Side-chain substitutions in a nanobody designed against a DUF4387 protein

The target is a DUF4387 domain-containing protein from Bacillota, possibly a single domain of it, with the sequence: MVKLVEVAKILRSKNAGPFEITLDVLFDDKEIYDQIKNGGVITKEKVAKIYHLSIEDIHHLVYFDQALGIKITMARKISSGSPGDRDVYGAQQHVPLMNLEL

The starting binder is a 123-residue nanobody (VHH): QVQLQESGGGLVQAGGSLRLSCTASGRTSSIISMGWFRQAPGKEREFVATVAWRRDYTDYADSVKGRFTISRDNAKNTVYLQMNSLKPEDTAVYYCAARVNIFGYGDKGYDYWGQGTQVTVSS

Modelled complex:
């Protein structure tokens, strides 16, 4: 199985408000991007499973062809800046996605 | 089309080292990752190691972790397998393989294969 980290140029995250984060997946190879998009191998279901969320907590999963990118918006388990928050700016929330199997 | 050529196999005593090389030619821009597989007589071909062609990612079979190192030189279209602390159970034909798409499991995910190079580890 190919893991997302093997083919993605950029995997990053950031807060999209206190209760949401965004994940950006960017590719530098159009053929790889097209295979992923057309194969439907990155789904809300897979992302929800990895993050231990419901599918409804994956609010958006959108392809941006000109950027060769995917933006995923999801619920944040712990509100940013709360006492349990170990990543106040949401910059480390992409790590589980690195091992997503395509 | 991608063509693969292995080299560096041979006979070595247990505890010794060998370095395998595999040079790719043809449509090498399509390569996603390169890997090494091995097949001992009477056994199924098994995964050894893989390296992403354009990312900092490697993976190894549990049986070789800490002893084998895969690396690449993209300028030479070459992948290497440094094999240290060799054991008799490492005796096998070693195959270089290239993946050019994201689909398929195990060795079925690799589209192009070399002819193999024999590694024999004497006790």
């Amino acid at each position: 199985m190919v893991k997302l980290v093997e083919v993605a140029k950029i995997l990053r995250s950031k807060n999209a408000g206190p209760f949401e984060i965004t994940l950006d997946v960017l590719f530098d190879d159009k053929e790889i991007y097209d295979q992923i998009k057309n194969g439907g191998v990155i789904t809300k279901e897979k992302v929800a499973k990895i993050y231990h969320l419901s599918i409804e907590d994956i609010h958006h999963l959108v392809y941006f062809d000109q950027a060769l990118g995917i933006k995923i918006t999801m619920a944040r388990k712990i509100s940013s800046g709360s006492p349990g928050d170990r990543d106040v700016y949401g910059a480390q929330q992409h790590v589980p996605l690195m091992n997503l199997e395509l | 089309q991608v063509q693969l050529q292995e080299s560096g196999g041979g006979l070595v005593q247990a505890g010794g080292s060998l370095r395998l090389s595999c040079t790719a030619s043809g449509r090498t821009s399509s390569i996603i990752s390169m890997g090494w597989f091995r097949q001992a007589p009477g056994k199924e071909r098994e995964f050894v190691a893989t390296v992403a062609w354009r990312r900092d990612y490697t993976d190894y079979a549990d049986s070789v972790k800490g002893r084998f190192t895969i690396s690449r030189d993209n300028a030479k279209n070459t992948v290497y397998l440094q094999m240290n602390s060799l054991k008799p159970e490492d005796t096998a034909v070693y195959y270089c393989a290239a993946r050019v798409n994201i689909f398929g499991y195990g060795d079925k995910g690799y589209d192009y294969w070399g002819q193999g190079t024999q590694v024999t580890v004497s006790s």

Numbering is sequential along each chain, with no antibody scheme applied. All structures, and all gains, losses and ties, are computed rather than measured.

The site comprises the target's N-terminal stretch, Met1 to Ile10, the acidic loop residues Asp28 and Asp29, the helical face from Glu31 to Gly39, and Val41 and Leu102. In the starting model, the binder's CDR2 lies against the N-terminal stretch and the aspartates, CDR1 touches the helix, and CDR3 meets both the helix and the target's first two residues. Each candidate is made from the running best, initially the starting binder, and compared with it.

1. The first candidate has alanine in place of Asp107, a CDR3 residue with no persistent contact with the target. It is predicted to bind comparably to the running best and is not retained. The alanine makes no lasting contact either, so the negative charge here appears to matter little.

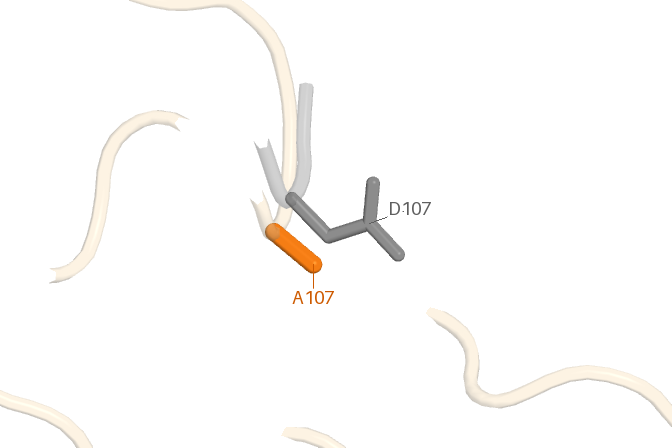
Alanine in place of binder Asp107, with the old side chain gray and the new one orange; target residues, blue in the close-ups, are too distant to appear here. Each close-up shows one of several predicted models, with close polar atoms joined by dashes; the text follows the consensus of the predictions, so the two can differ.

2. This candidate carries tyrosine in place of Arg54 and histidine in place of Tyr57, both in CDR2. Arg54 forms a salt bridge with target Asp29, and Tyr57 rests against target Lys3, Val5 and Glu6. According to the prediction, the pair makes the binder far worse at holding the target, and it is dropped. No reliable binding pose emerges. Tyrosine cannot form the salt bridge and histidine offers a smaller ring for packing, so either could be responsible.

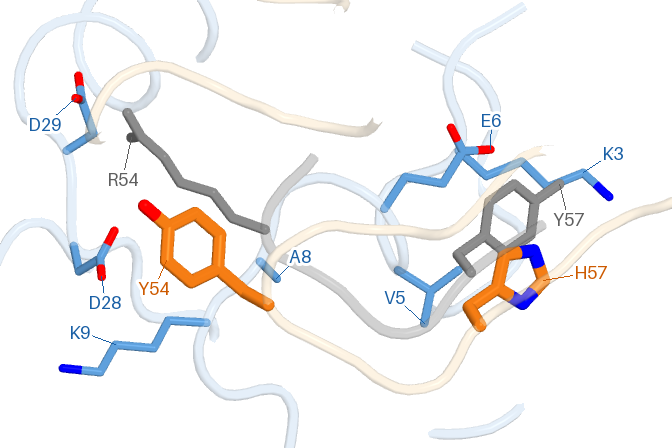
Tyrosine and histidine in place of binder Arg54 and Tyr57, with target Lys3, Val5, Glu6, Ala8, Lys9, Asp28 and Asp29.

3. Threonine is introduced in place of Gly104, a CDR3 residue that only grazes target Met1. Against the running best, the variant ranks far lower for predicted binding and is discarded. The model cannot place it on the target with confidence. So slight a contact does not explain this, but a branched side chain may crowd the loop or prevent a backbone conformation that glycine allows.

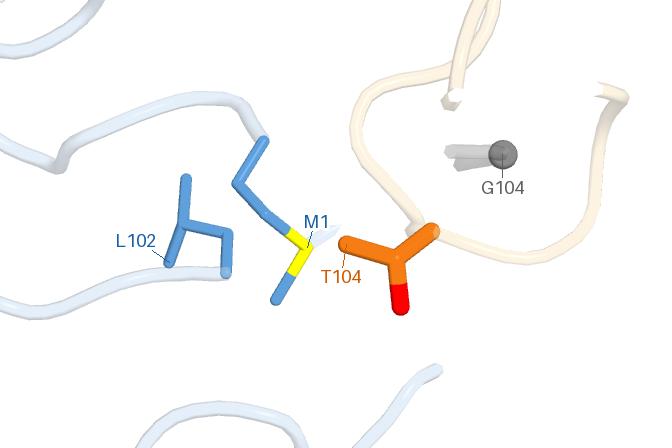
Threonine in place of binder Gly104, with target Met1 and Leu102.

4. The substitution is lysine in place of Arg55 in CDR2. The arginine packs against target Glu6, Ala8 and Lys9, hydrogen-bonds to the backbone of Val7 and Ala8, and forms a salt bridge with Asp28. The computed verdict is strongly unfavorable, and arginine stays. The lysine variant has no dependable pose. Since the charge is preserved, the position probably relies on arginine's flat guanidinium group, which donates hydrogen bonds over a wider span than lysine's amine.

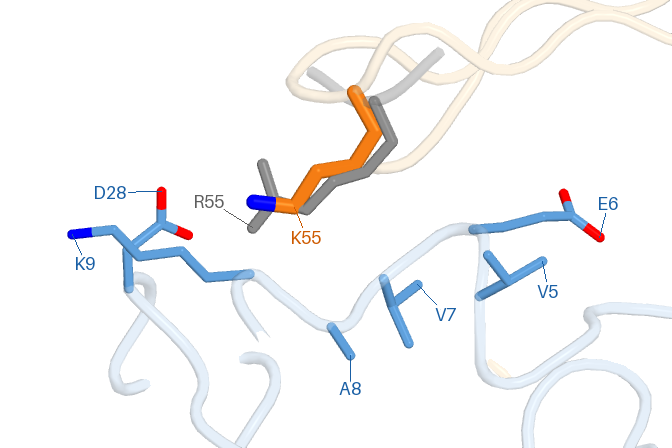
Lysine in place of binder Arg55, with target Val5, Glu6, Val7, Ala8, Lys9 and Asp28.

5. Here lysine stands in place of Arg99, a CDR3 residue that packs against target Val2. The variant shows a loss in predicted affinity and is set aside. Its placement on the target is uncertain. Positive charge alone is evidently insufficient, and arginine's shape may fit better against the valine or support the surrounding loop.

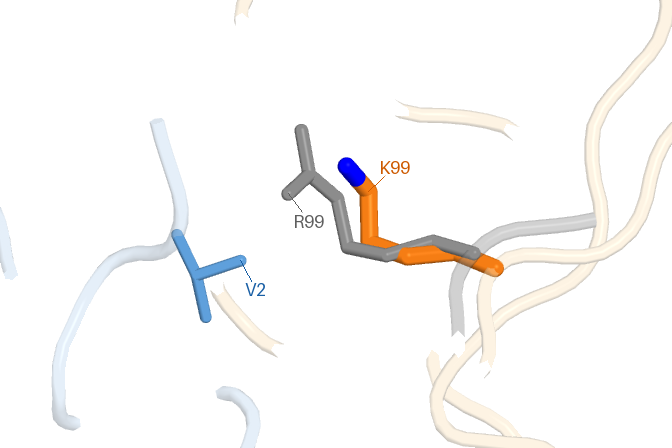
Lysine in place of binder Arg99, with target Val2.

6. This candidate has serine in place of Asp111, which lies at the end of CDR3 and has no regular contact with the target. Predicted binding improves, and the candidate becomes the running best. The serine also stays clear of the target, so contacts do not account for the gain. Removing a negative charge might help at an acidic site, but the neutral result at binder position 107 argues against a general charge effect.

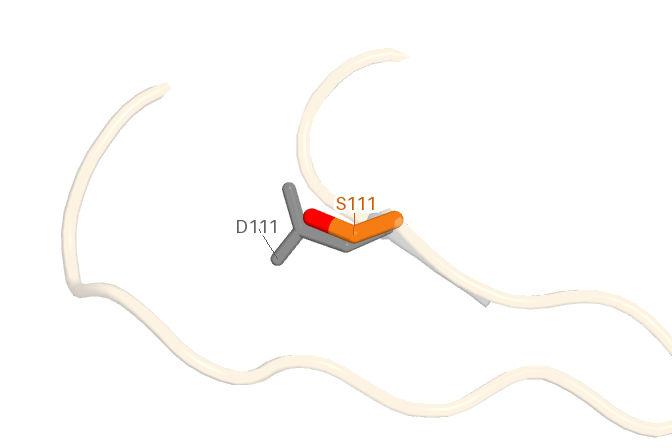
Serine in place of binder Asp111, with no target residue near enough to be drawn.

7. Histidine in place of Tyr57 is combined with tryptophan in place of Arg99. The binder's tyrosine lies against target Lys3, Val5 and Glu6, and its arginine against Val2. This binder is predicted to be far weaker than the running best and is not kept. It yields no credible pose. Both substitutions alter packing on the target's N-terminal stretch, and their effects cannot be separated. Histidine 57 also features in candidate 2, but is not isolated there either.

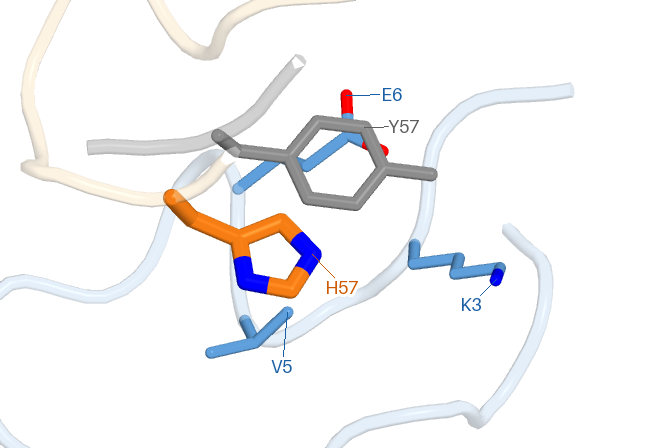
Histidine in place of binder Tyr57, with target Lys3, Val5 and Glu6.

8. The substitution is arginine in place of Ser33, a CDR1 residue without a stable target contact. In the prediction, it makes the binder far better at holding the target, and this becomes the running best. Arg33 forms a salt bridge with target Glu6 and a hydrogen bond to the backbone of Met1. Elsewhere, binder Arg27 gains salt bridges with target Asp29 and Glu31 and packs against Glu31, while binder Arg55 loses its packing on Glu6, Ala8 and Lys9. The long, cationic side chain probably reaches partners that serine cannot, and the accompanying shift in contacts may contribute.

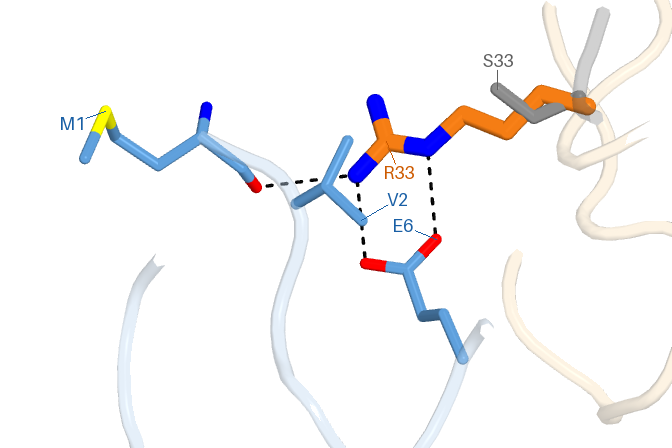
Arginine in place of binder Ser33, with target Met1, Val2 and Glu6.

9. This candidate carries histidine in place of Arg54 and serine in place of Asn101. In the running best, Arg54 forms its salt bridge with target Asp28, and Asn101 in CDR3 only brushes target Gln35. The variant ranks far below the running best for computed binding and is dropped. No trustworthy pose is found. Histidine is shorter than arginine and mostly uncharged, so loss of the salt bridge is a plausible cause, consistent with candidate 2, although the serine may share responsibility.

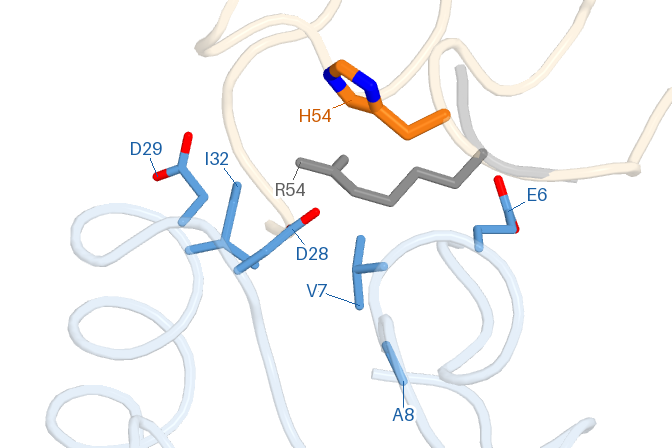
Histidine in place of binder Arg54, with target Glu6, Val7, Ala8, Asp28, Asp29 and Ile32.

10. Valine is introduced in place of Arg33, which bonds to the backbone of target Met1 and pairs with Glu6. The predicted effect on binding is strongly unfavorable, and arginine is retained. The model no longer settles on a pose. A valine side chain can supply neither the hydrogen bond nor the salt bridge, which probably accounts for much of the loss.

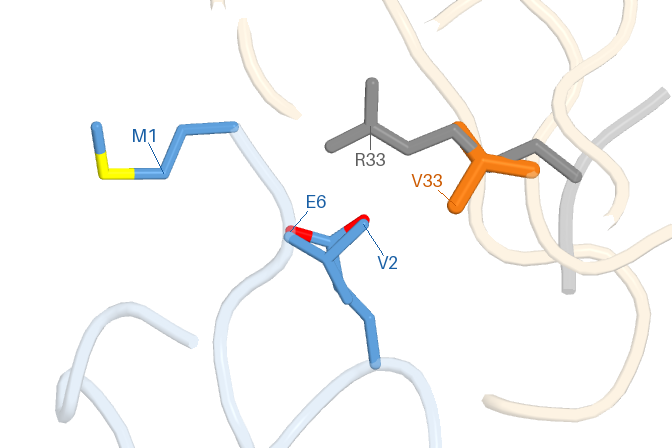
Valine in place of binder Arg33, with target Met1, Val2 and Glu6.

11. This candidate has valine in place of both Ile32 in CDR1 and Ile102 in CDR3. Binder Ile32 packs against the target's Val7 and Ile32. Binder Ile102 contacts target Val7, Gln35, Ile36 and Leu102, and its backbone hydrogen-bonds to Gln35. The variant shows a gain in predicted affinity and becomes the running best. Binder Val32 keeps its predecessor's partners and adds target Val2, while Val102 keeps only the packing and hydrogen bond with Gln35. Slightly smaller hydrophobic side chains may let the loops seat more closely, but neither substitution can be credited alone.

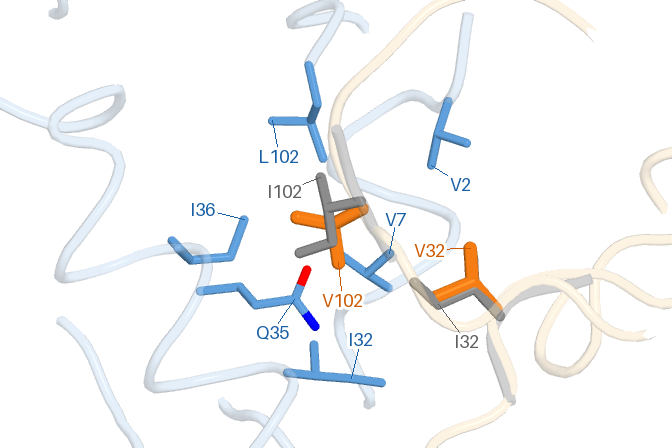
Valines in place of binder Ile32 and Ile102, with target Val2, Val7, Ile32, Gln35, Ile36 and Leu102.

12. Here leucine stands in place of Arg33, which now packs against target Val2 as well as bonding to Met1 and Glu6. Modelled binding deteriorates sharply, and the candidate is discarded. Its pose is unresolved. Leucine is longer than valine but equally lacks charge and side-chain hydrogen bonding. Because the original serine supports a pose without these contacts, a nonpolar group near target Glu6 may also carry a penalty of its own.

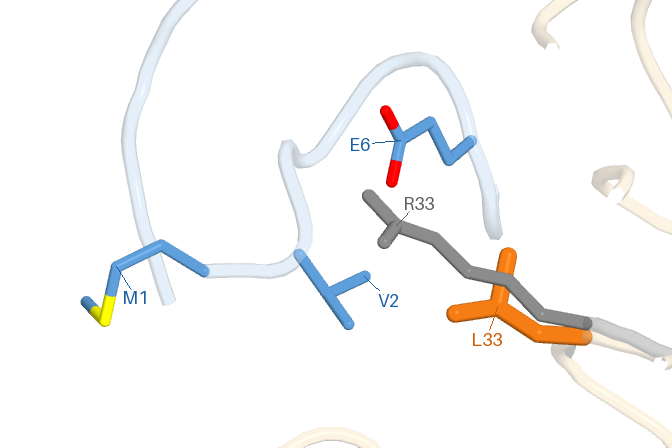
Leucine in place of binder Arg33, with target Met1, Val2 and Glu6.

13. Leucine in place of Ser29 is combined with aspartate in place of Asn101. The binder's serine, in CDR1, hydrogen-bonds to and packs against target Asp29, while its asparagine lightly touches Gln35. Predicted binding is comparable to that of the running best, which is unchanged. Leu29 keeps the packing without the hydrogen bond, Asp101 remains marginal, and binder Arg55 loses a hydrogen bond to the backbone of target Lys9. Those lost bonds appear dispensable, or are offset by other changes.

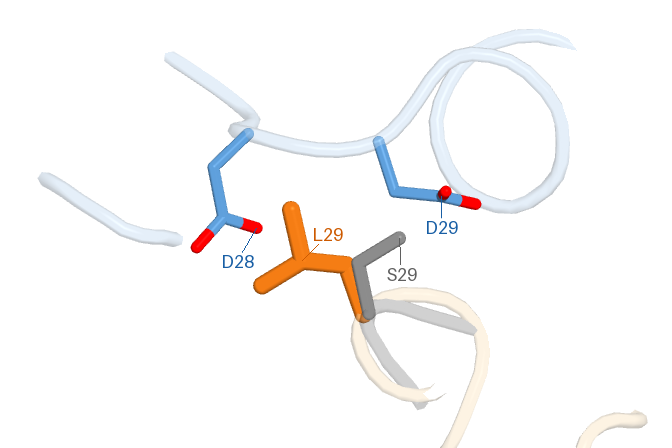
Leucine in place of binder Ser29, with target Asp28 and Asp29.

14. Aspartate in place of Asn101, the residue grazing target Gln35, is now tested alone. The prediction makes the binder about equally good at holding the target, and asparagine stays. The aspartate touches Gln35 just as lightly, so a similar-sized side chain seems acceptable here even when charged. Together with candidate 13, this suggests that leucine at binder position 29 is also near neutral.

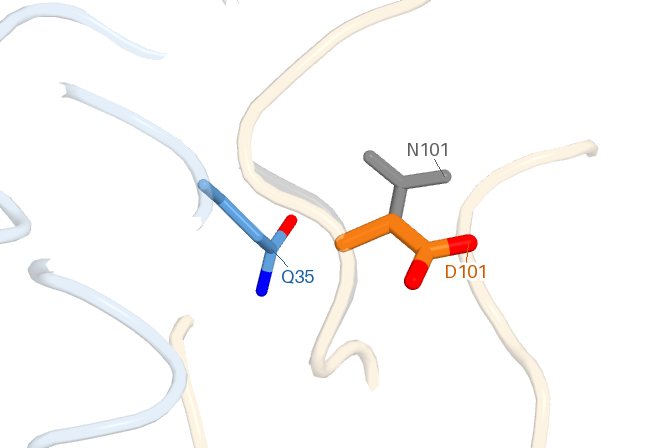
Aspartate in place of binder Asn101, with target Gln35.

15. The substitution is glycine in place of Arg99, whose side chain lies against target Val2. The variant ranks far lower than the running best for predicted binding and is not kept. It has no convincing pose. Glycine removes the packing and may loosen the base of CDR3. Since lysine also loses ground, the preference seems to be for arginine specifically, although the Val2 contact does not fully explain why.

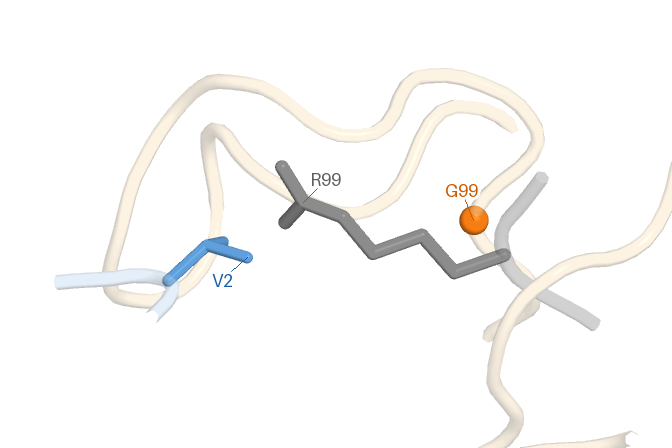
Glycine in place of binder Arg99, with target Val2.

16. This candidate has alanine in place of Gly109, a CDR3 residue with no sustained target contact. The computed verdict is neutral, and the running best stands. Alanine likewise stays out of the interface, and the loop apparently has room for its methyl group.

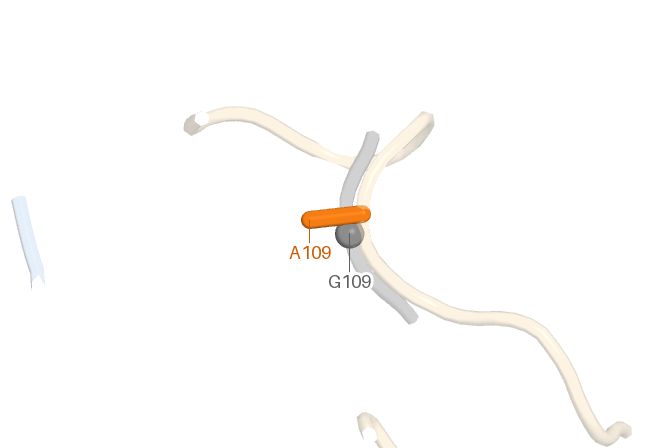
Alanine in place of binder Gly109, with no target residue within drawing range.

17. Glycine is introduced in place of Ser30, a CDR1 residue that skims target Asp29, Glu31 and Ile32. Predicted affinity is essentially unchanged, and serine is kept. Gly30 forms a backbone hydrogen bond to target Asp29 without a net benefit, perhaps because added flexibility offsets it.

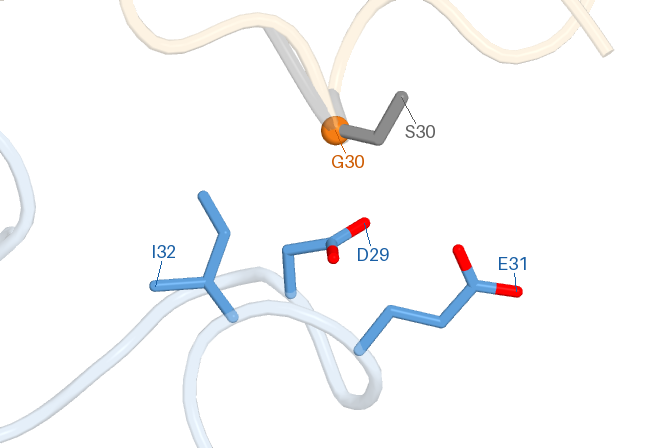
Glycine in place of binder Ser30, with target Asp29, Glu31 and Ile32.

The best design overall is candidate 11, which carries Val32, Arg33, Val102 and Ser111. It is predicted to bind far better than the starting binder, and its interface is modelled with confidence.

Its sequence is: QVQLQESGGGLVQAGGSLRLSCTASGRTSSIVRMGWFRQAPGKEREFVATVAWRRDYTDYADSVKGRFTISRDNAKNTVYLQMNSLKPEDTAVYYCAARVNVFGYGDKGYSYWGQGTQVTVSS

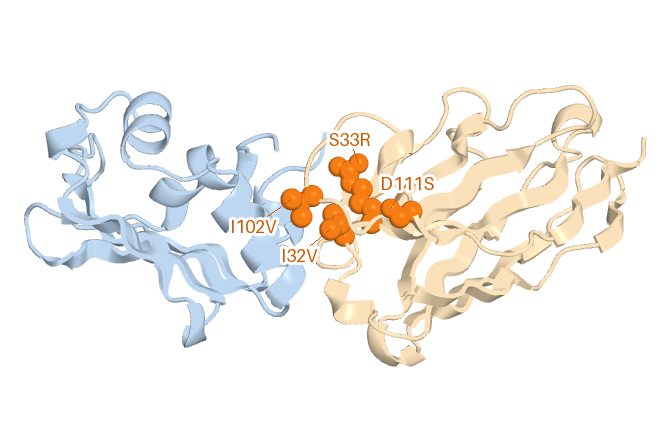
The final complex, with the target pale blue, the binder pale orange and the side chains that differ from the start shown as orange spheres.

The predictions favor a binder that meets this target's acidic residues and exposed backbone with arginines. Binder Arg33, the source of the largest computed gain, engages target Glu6, Val2 and the Met1 backbone. Arg27 pairs with target Asp29 and Glu31, Arg54 pairs with Asp28, and Arg55 bonds to the backbone of Val5, Ala8 and Lys9. Arg99 packs against target Val2. The preference for arginine is shown directly at positions 33, 55 and 99, is suggested by paired substitutions at 54, and is untested at 27.

Nonpolar and backbone contacts complete the modelled interface. Binder Val32 sits against target Val2, Val7 and Ile32, and the backbones of binder Val100 and Val102 bond to target Gln35. Binder Phe103 covers target Gln35, Gly39, Val41 and Leu102, while binder Tyr105 rests on Met1. Valines are favored over isoleucines at binder positions 32 and 102 as a pair, and serine over aspartate at 111. Positions 29, 30, 101, 107 and 109 each accept a substitution with little effect.

The predictions argue against valine or leucine at binder position 33, lysine at 55 or 99, glycine at 99 and threonine at 104. Replacing Arg54 or Tyr57 also appears risky, though neither is changed in isolation.